# Tuning a nanobody against a DUF6017 domain protein

The target was a DUF6017 domain-containing protein from the gut bacterium Faecalibacterium prausnitzii. Its site was a largely hydrophobic surface formed by helices and a short loop.

Target sequence: MLLRACPDDEDTIYQIVDLLVDTCSTKRKLLRVAGDDKPAEVVRSRFMKLNADHIRFVLKCLAESTAPVRNIKQYLLAALYNAPTTMQRYYQNQTNHDLLNRG

Starting nanobody (VHH): QVQLVETGGGLVQPGGSLRLSCAASGFENILDVVGWARQVPGKGLEWVSYINIVGVAYYQSSVKGRFTISRDNAKSTVYLQMNSLKPEDTAVYYCARGSFLRGVLRGGMPFEYWGQGTQVTVSS

Numbering is sequential along each chain and follows no antibody scheme. On the target, one side of the site held Ile13, Tyr14, Val17, Leu20, Val21, Cys24 and Ser25. The other held the helical residues Phe47, Met48, Lys49, Ala52 and Ile55, with Leu50 and Asn51 in the loop.

All structures and binding effects here are model predictions, so experiments might show something different. Each step was built on, and compared with, the best design so far, called the parent sequence.

## Step 1: N29F and V56F

With N29F and V56F, the nanobody was predicted to bind more weakly. In the parent sequence, Asn29 of CDR1 lay against target Lys49, and Val56 of CDR2 sat among target Ile13, Tyr14 and Val17. The variant could not be placed reliably. A phenyl ring may have been too bulky for the valine's spot, though either replacement could be responsible.

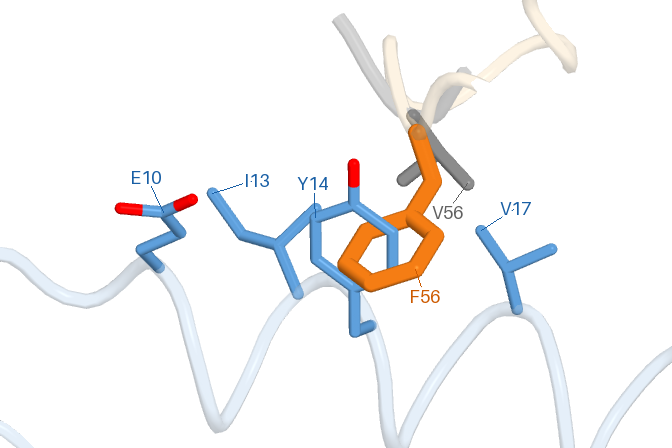
V56F near target Ile13, Tyr14 and Val17, overlaid on the parent's pose, with the old side chain gray, the new one orange and target residues blue. Each close-up shows one of several predicted models, with close polar atoms joined by dashes; the description keeps to bonds found in a majority of the models.

## Step 2: L31F and V56G

L31F with V56G was predicted to impair binding. The binder's Leu31 had rested on target Met48, while its Val56 covered the hydrophobic patch around target Tyr14. No dependable complex emerged. Glycine has no side chain to cover that patch and also loosens a loop, which may have contributed.

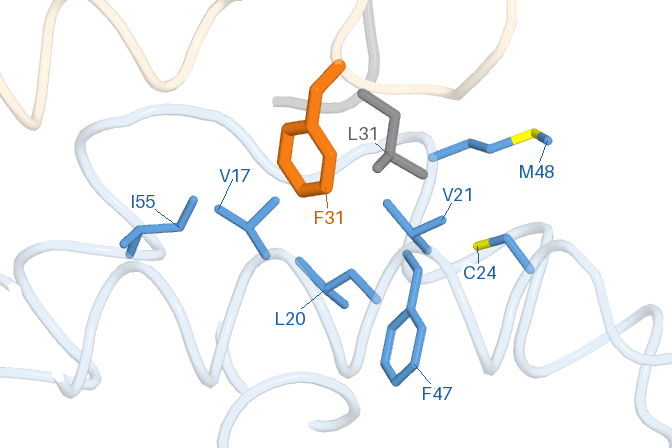
L31F with target Leu20, Val21, Cys24, Phe47 and Met48.

## Step 3: I30L and V54F

The replacements I30L and V54F gave a poorer predicted binder. The binder's Ile30 had bridged the site, touching target Val17, Leu20, Leu50 and Ile55 and forming a backbone-to-backbone hydrogen bond with Leu50. Its Val54 had met target Ile13 and Ala52. The new contacts were uncertain, but both positions stayed hydrophobic, which suggests a problem of shape or size.

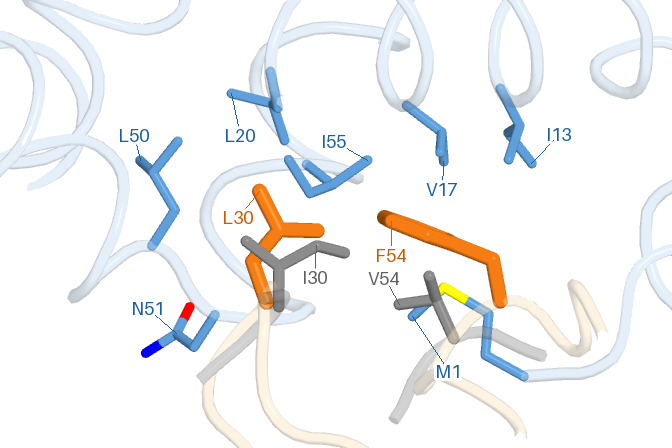
I30L and V54F among target Ile13, Val17, Leu20, Leu50 and Ile55.

## Step 4: V54Y, V56S and Y58H

Together, V54Y, V56S and Y58H were predicted to weaken binding. Both binder valines had touched target Ile13, and the binder's Tyr58 had hydrogen-bonded to target Asp18. Putting hydroxyl groups against a nonpolar surface can be costly, since they must shed water. Without a trustworthy pose, that remained only one possible cause.

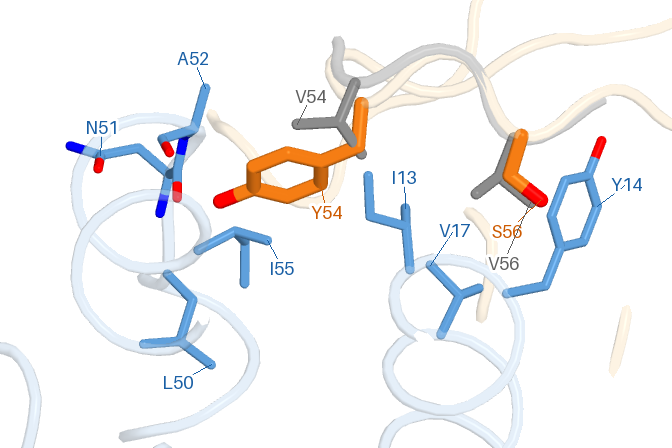
V54Y and V56S overlaid on the parent's pose, near target Ile13, Tyr14, Val17 and Ala52.

## Step 5: N29S, I53L and V56I

The variant carrying N29S, I53L and V56I was predicted to bind worse. The binder's Asn29 had contacted target Lys49, its Ile53 target Ala52, and its Val56 the helix bearing target Tyr14. All three replacements were conservative, yet the binding mode was unresolved, and the old contacts do not explain the loss.

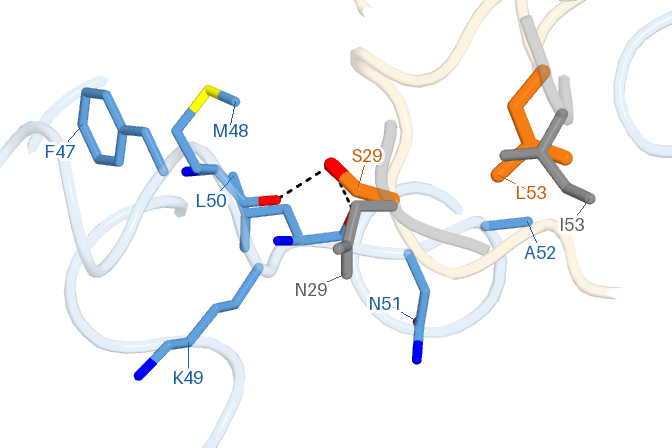
N29S and I53L beside the target stretch from Phe47 to Ala52.

## Step 6: I30M and V54A

I30M plus V54A was predicted to weaken binding. The two original side chains had covered neighbouring nonpolar ground, including target Ile13, Leu50 and Ile55. Methionine is more flexible than isoleucine and alanine is shorter than valine, so a looser fit is plausible, although there was no reliable structure to check.

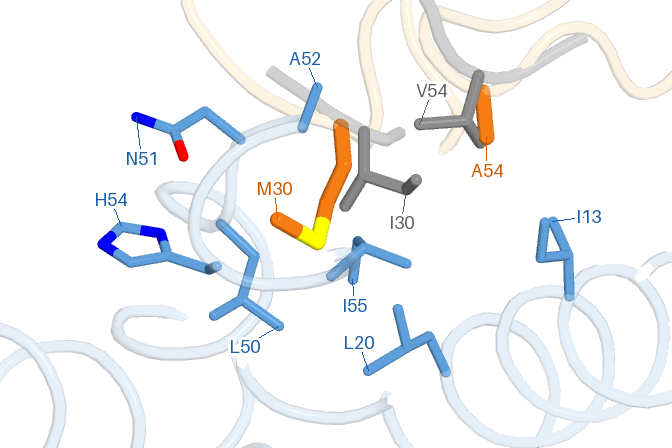
I30M and V54A on the parent's pose, with target Ile13, Leu20, Leu50, Ala52 and Ile55.

## Step 7: N29Q, L31V and L101I

Combining N29Q, L31V and L101I produced a poorer predicted binder. The binder's Leu101, in CDR3, had reached target Val21, Cys24 and Met48, while its Leu31 shared Met48 and its Asn29 met target Lys49. Valine and isoleucine branch closer to the backbone than leucine and might reach that surface less well, but the variant's placement was too uncertain to tell.

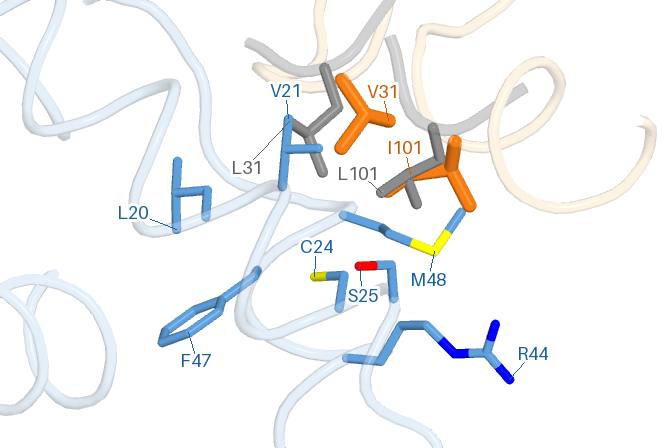
L101I and L31V superimposed on the parent's pose, near target Val21, Cys24 and Met48.

## Step 8: E28R, G55L and L101I

E28R, G55L and L101I were jointly predicted to impair binding. The binder's Glu28 had only grazed target Leu50, Asn51 and Ala52, as its Gly55 had target Tyr14. Leu101 was thus the one substantial contact residue replaced. Still, with no credible pose, neither the charge reversal nor the loss of a flexible glycine could be excluded.

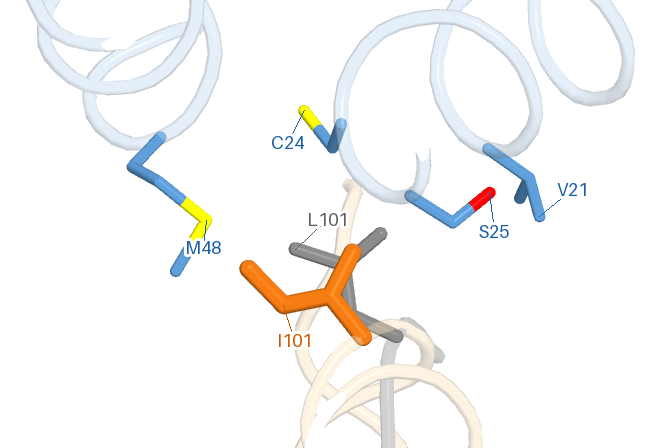
L101I with target Val21, Cys24, Ser25 and Met48.

## Step 9: L31F, N52E and I53G

After L31F, N52E and I53G, the nanobody was predicted to bind more weakly. Its Leu31 and Ile53 had leaned on target Met48 and Ala52 respectively, and its Asn52 had brushed target Val17. The new arrangement was unclear. Removing the isoleucine side chain or adding charge near a nonpolar residue could each have hurt. The starting design remained the parent sequence.

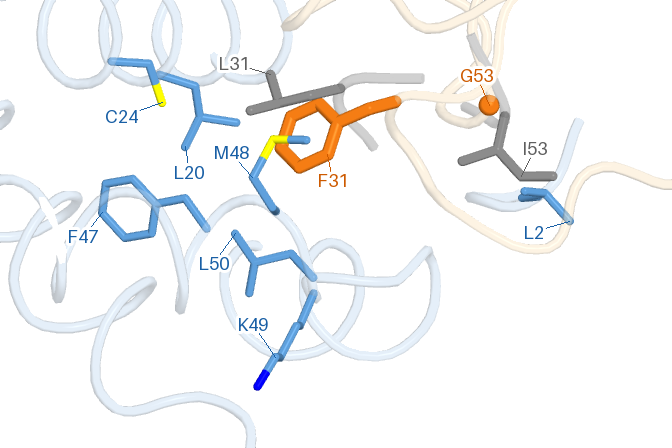
L31F and I53G with target Leu20, Cys24, Phe47, Met48 and Leu50.

## Step 10: I30V and A57Y

With I30V and A57Y, the nanobody was predicted to bind far more tightly, and both replacements were carried forward. The binder's Val30 kept the backbone hydrogen bond to target Leu50 and the contacts with target Leu50 and Ile55. It gave up target Val17 and Leu20 and gained Asn51. The binder's Tyr57 made a backbone hydrogen bond to target Tyr14, just as alanine had.

Valine is one carbon smaller than isoleucine with the same branching near the backbone, so it may have let CDR1 settle better against the target loop. The replacements came together, however, so Tyr57 may share the credit.

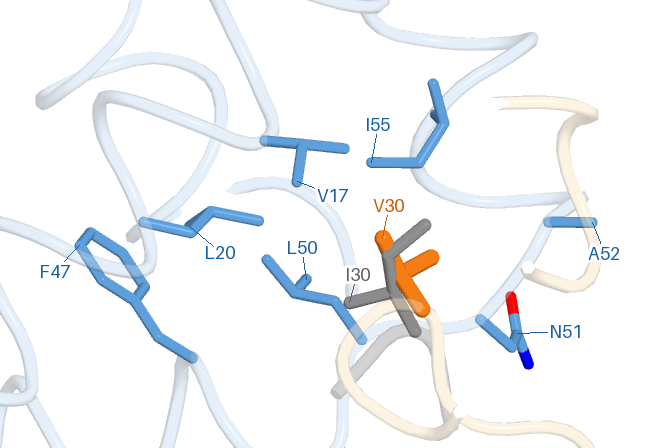
I30V among target Val17, Leu20, Leu50, Asn51 and Ile55.

## Step 11: V30E and V54I

V30E with V54I was predicted to bind far worse than the new parent sequence. The binder's Val30 had nestled against target Leu50, Asn51 and Ile55, and its Val54 against target Ile13, Ala52 and Ile55. No convincing complex was found. A carboxylate in such nonpolar surroundings is a likely problem, though crowding at position 54 is also possible.

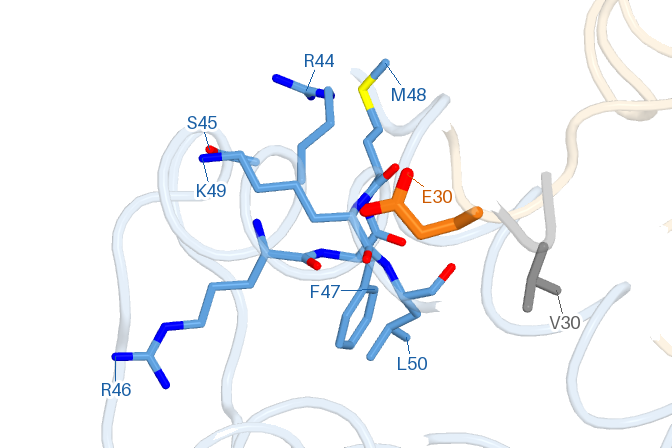
V30E overlaid on the parent's pose, with the target stretch from Arg44 to Leu50.

## Step 12: V30F and F100V

The pair V30F and F100V was predicted to weaken binding greatly. It put a large ring where the binder's Val30 had fitted beside target Leu50, and shrank the binder's Phe100, which had covered target Val17 and Val21. One spot may have been overfilled and the other underfilled, but the modelled pose was too doubtful to confirm either.

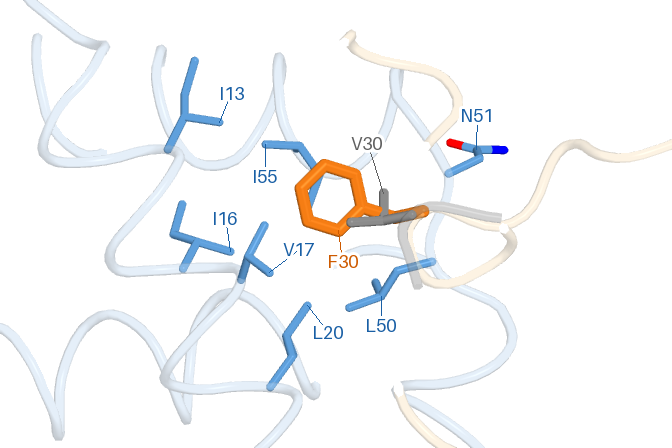
V30F with target Ile13, Val17, Leu20, Leu50 and Ile55.

## Step 13: G55S and L105R

G55S and L105R were predicted to improve binding, and this variant became the parent sequence. The binder's Ser55 only skimmed target Tyr14, like the glycine before it. Its Leu105 had touched target Ser25, whereas Arg105 found no lasting partner, and its Leu31 lost a contact that the parent had made with target Leu20.

These contacts do not explain the gain. Arginine may simply suit a polar, exposed edge better than leucine does.

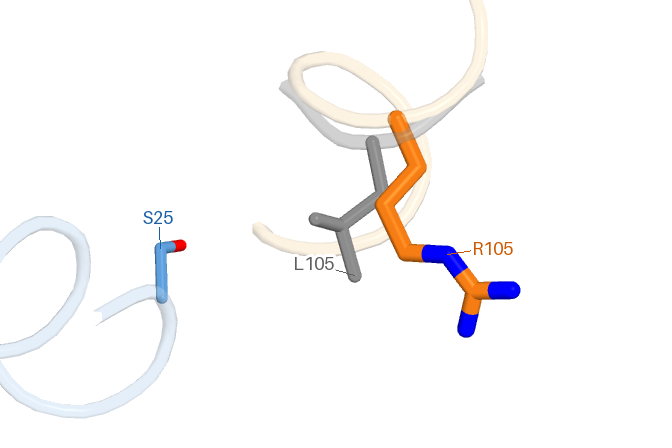
L105R shown with target Ser25.

## Step 14: V30I and V56G

V30I and V56G made a much poorer predicted binder. The binder's Ile30 reached target Val17 and Leu20 again and kept Ile55, but lost target Leu50 and Asn51, including the backbone hydrogen bond. Its Gly56 made only glancing contact with target Leu3, Ile13 and Tyr14, in place of valine's firm seat on the helix.

Nearby, the binder's Asn29 traded target Lys49 for a hydrogen bond to the backbone of target Met48, and its Leu31 left Met48. This suggests that CDR1 shifted, which either replacement could have caused.

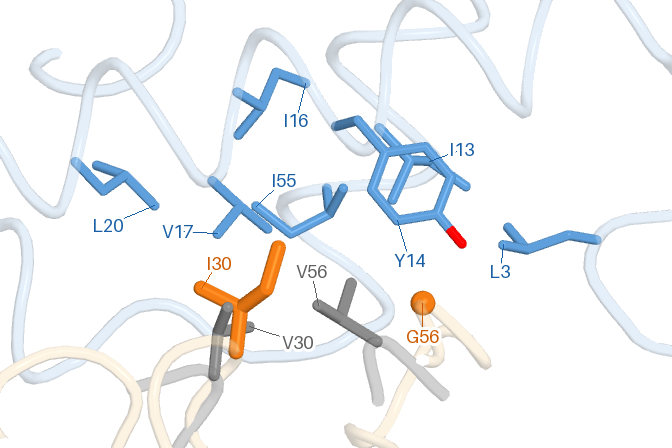
V30I and V56G with target Ile13, Tyr14, Val17, Leu20 and Ile55.

## Step 15: V30T, N52D and Y57F

The set V30T, N52D and Y57F was predicted to impair binding severely, and it yielded no reliable placement. Threonine has valine's shape but would bring a hydroxyl toward target Leu50 and Ile55, while aspartate would put a charge near target Val17. Either could be costly. The binder's Tyr57 had bonded to target Tyr14 through its backbone, which phenylalanine could in principle also do.

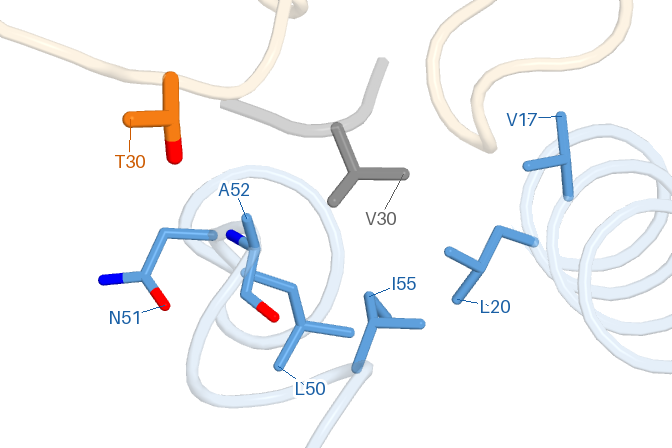
V30T on the parent's pose, beside target Leu50, Asn51, Ala52 and Ile55.

## Step 16: N29Y, V30I and S55G

With N29Y, V30I and S55G, the nanobody was predicted to bind much more weakly. Its Asn29 and Val30 had held the target stretch from Lys49 to Asn51, while its Ser55 was marginal. The new contacts could not be established. V30I had also accompanied a large loss in step 14, making the extra bulk a suspect, though neither step isolated it.

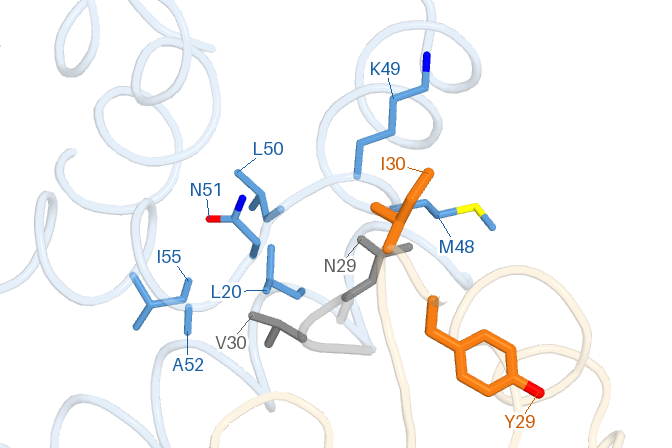
V30I and N29Y overlaid on the parent's pose, near target Lys49, Leu50, Asn51 and Ile55.

## Step 17: N29E, V56I and F100Y

The variant with N29E, V56I and F100Y was predicted to bind far worse. The binder's Glu29 still lay against target Lys49, its Tyr100 still covered target Val17 and Val21, and its Leu31 regained target Leu20. Its Ile56 kept target Ile13 and Tyr14 but lost Val17.

Such modest changes hardly account for so large a drop. A tyrosine hydroxyl near the target valines, or a poorer fit at position 56, may have contributed.

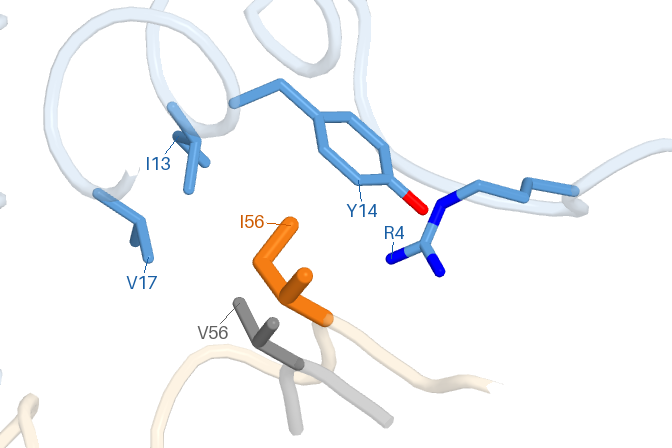
V56I with target Arg4, Ile13, Tyr14 and Val17.

## Step 18: L31M and I53Y

L31M and I53Y were predicted to weaken binding. The binder's Met31 kept target Met48 and added Leu20 and Val21, while its Tyr53 stayed on target Ala52. Elsewhere, its Asn29 gained a hydrogen bond to the backbone of target Met48, and its Val56 lost target Ile13. Broader contact did not help here, perhaps because methionine is costly to immobilize or because the tyrosine displaced CDR2.

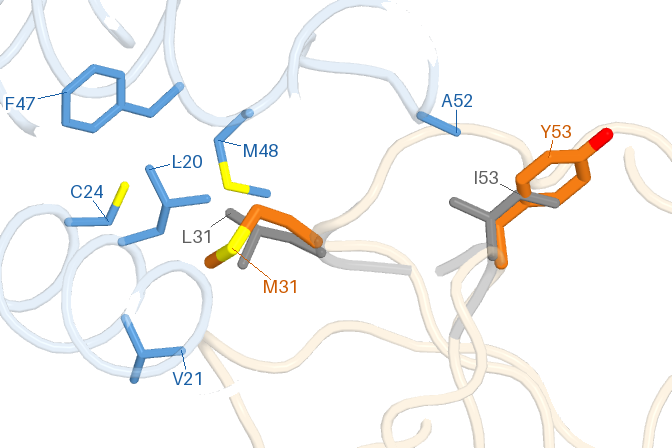
L31M and I53Y with target Leu20, Val21, Met48 and Ala52.

## Step 19: N29Y, S55G and F100L

N29Y, S55G and F100L were predicted to strengthen binding, and all three were kept. The binder's Tyr29 lay against target Lys49, where a ring may cover the lysine's aliphatic stem better than asparagine can. Its Leu100 held target Val21 but not Val17, and its Leu31 regained target Leu20. In CDR2, Gly55 had no persistent contact, Val56 lost target Ile13, and Tyr57 lost its hydrogen bond to target Tyr14.

Step 16 had made the same N29Y and S55G replacements in the same parent sequence. The opposite outcomes therefore point to harm from V30I, benefit from F100L, or both.

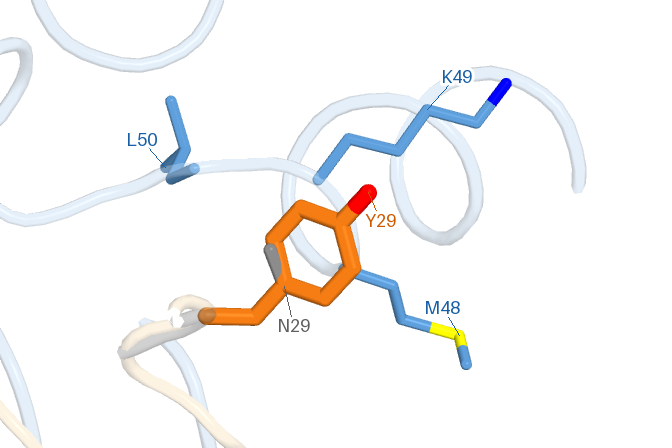
N29Y beside target Met48, Lys49 and Leu50.

## The final design and what the target wants

The best design came from step 19 and was predicted to bind far more tightly than the start. It carried N29Y, I30V, A57Y, F100L and L105R, with position 55 back at glycine.

Final sequence: QVQLVETGGGLVQPGGSLRLSCAASGFEYVLDVVGWARQVPGKGLEWVSYINIVGVYYYQSSVKGRFTISRDNAKSTVYLQMNSLKPEDTAVYYCARGSLLRGVRRGGMPFEYWGQGTQVTVSS

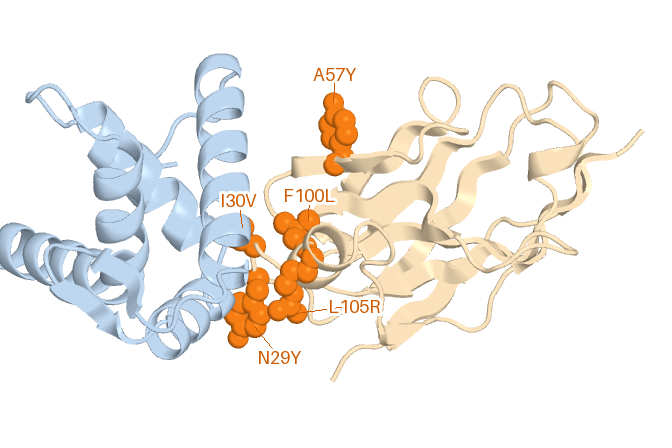
The whole final complex, with the target pale blue, the binder pale orange and the side chains that differ from the start as orange spheres.

The predictions favor compact aliphatic side chains from all three CDRs. In CDR1, that means valine at position 30, set against target Leu50, Asn51 and Ile55 with a backbone hydrogen bond to Leu50. Beside it, the binder's Tyr29 covers target Lys49, and its Leu31 spans target Leu20 and Met48.

In CDR2, the favored residues are Ile53 on target Ala52, Val54 on target Ile13, Ala52 and Ile55, and Val56 on target Tyr14 and Val17. In CDR3, Leu100, Leu101 and Val104 gather around target Val21, with Leu101 also reaching target Cys24 and Met48. Binder position 105, at the edge, accepts arginine.

The predictions disfavored variants with larger, polar or charged residues in place of the binder's Val30, and every variant that replaced its Leu31, Ile53, Val54, Val56 or Leu101. Because replacements always came in groups, these are patterns and do not prove single-residue effects. Overall, they favor matching side-chain size closely and keeping charge out of the hydrophobic centre, over adding bulk to gain contacts.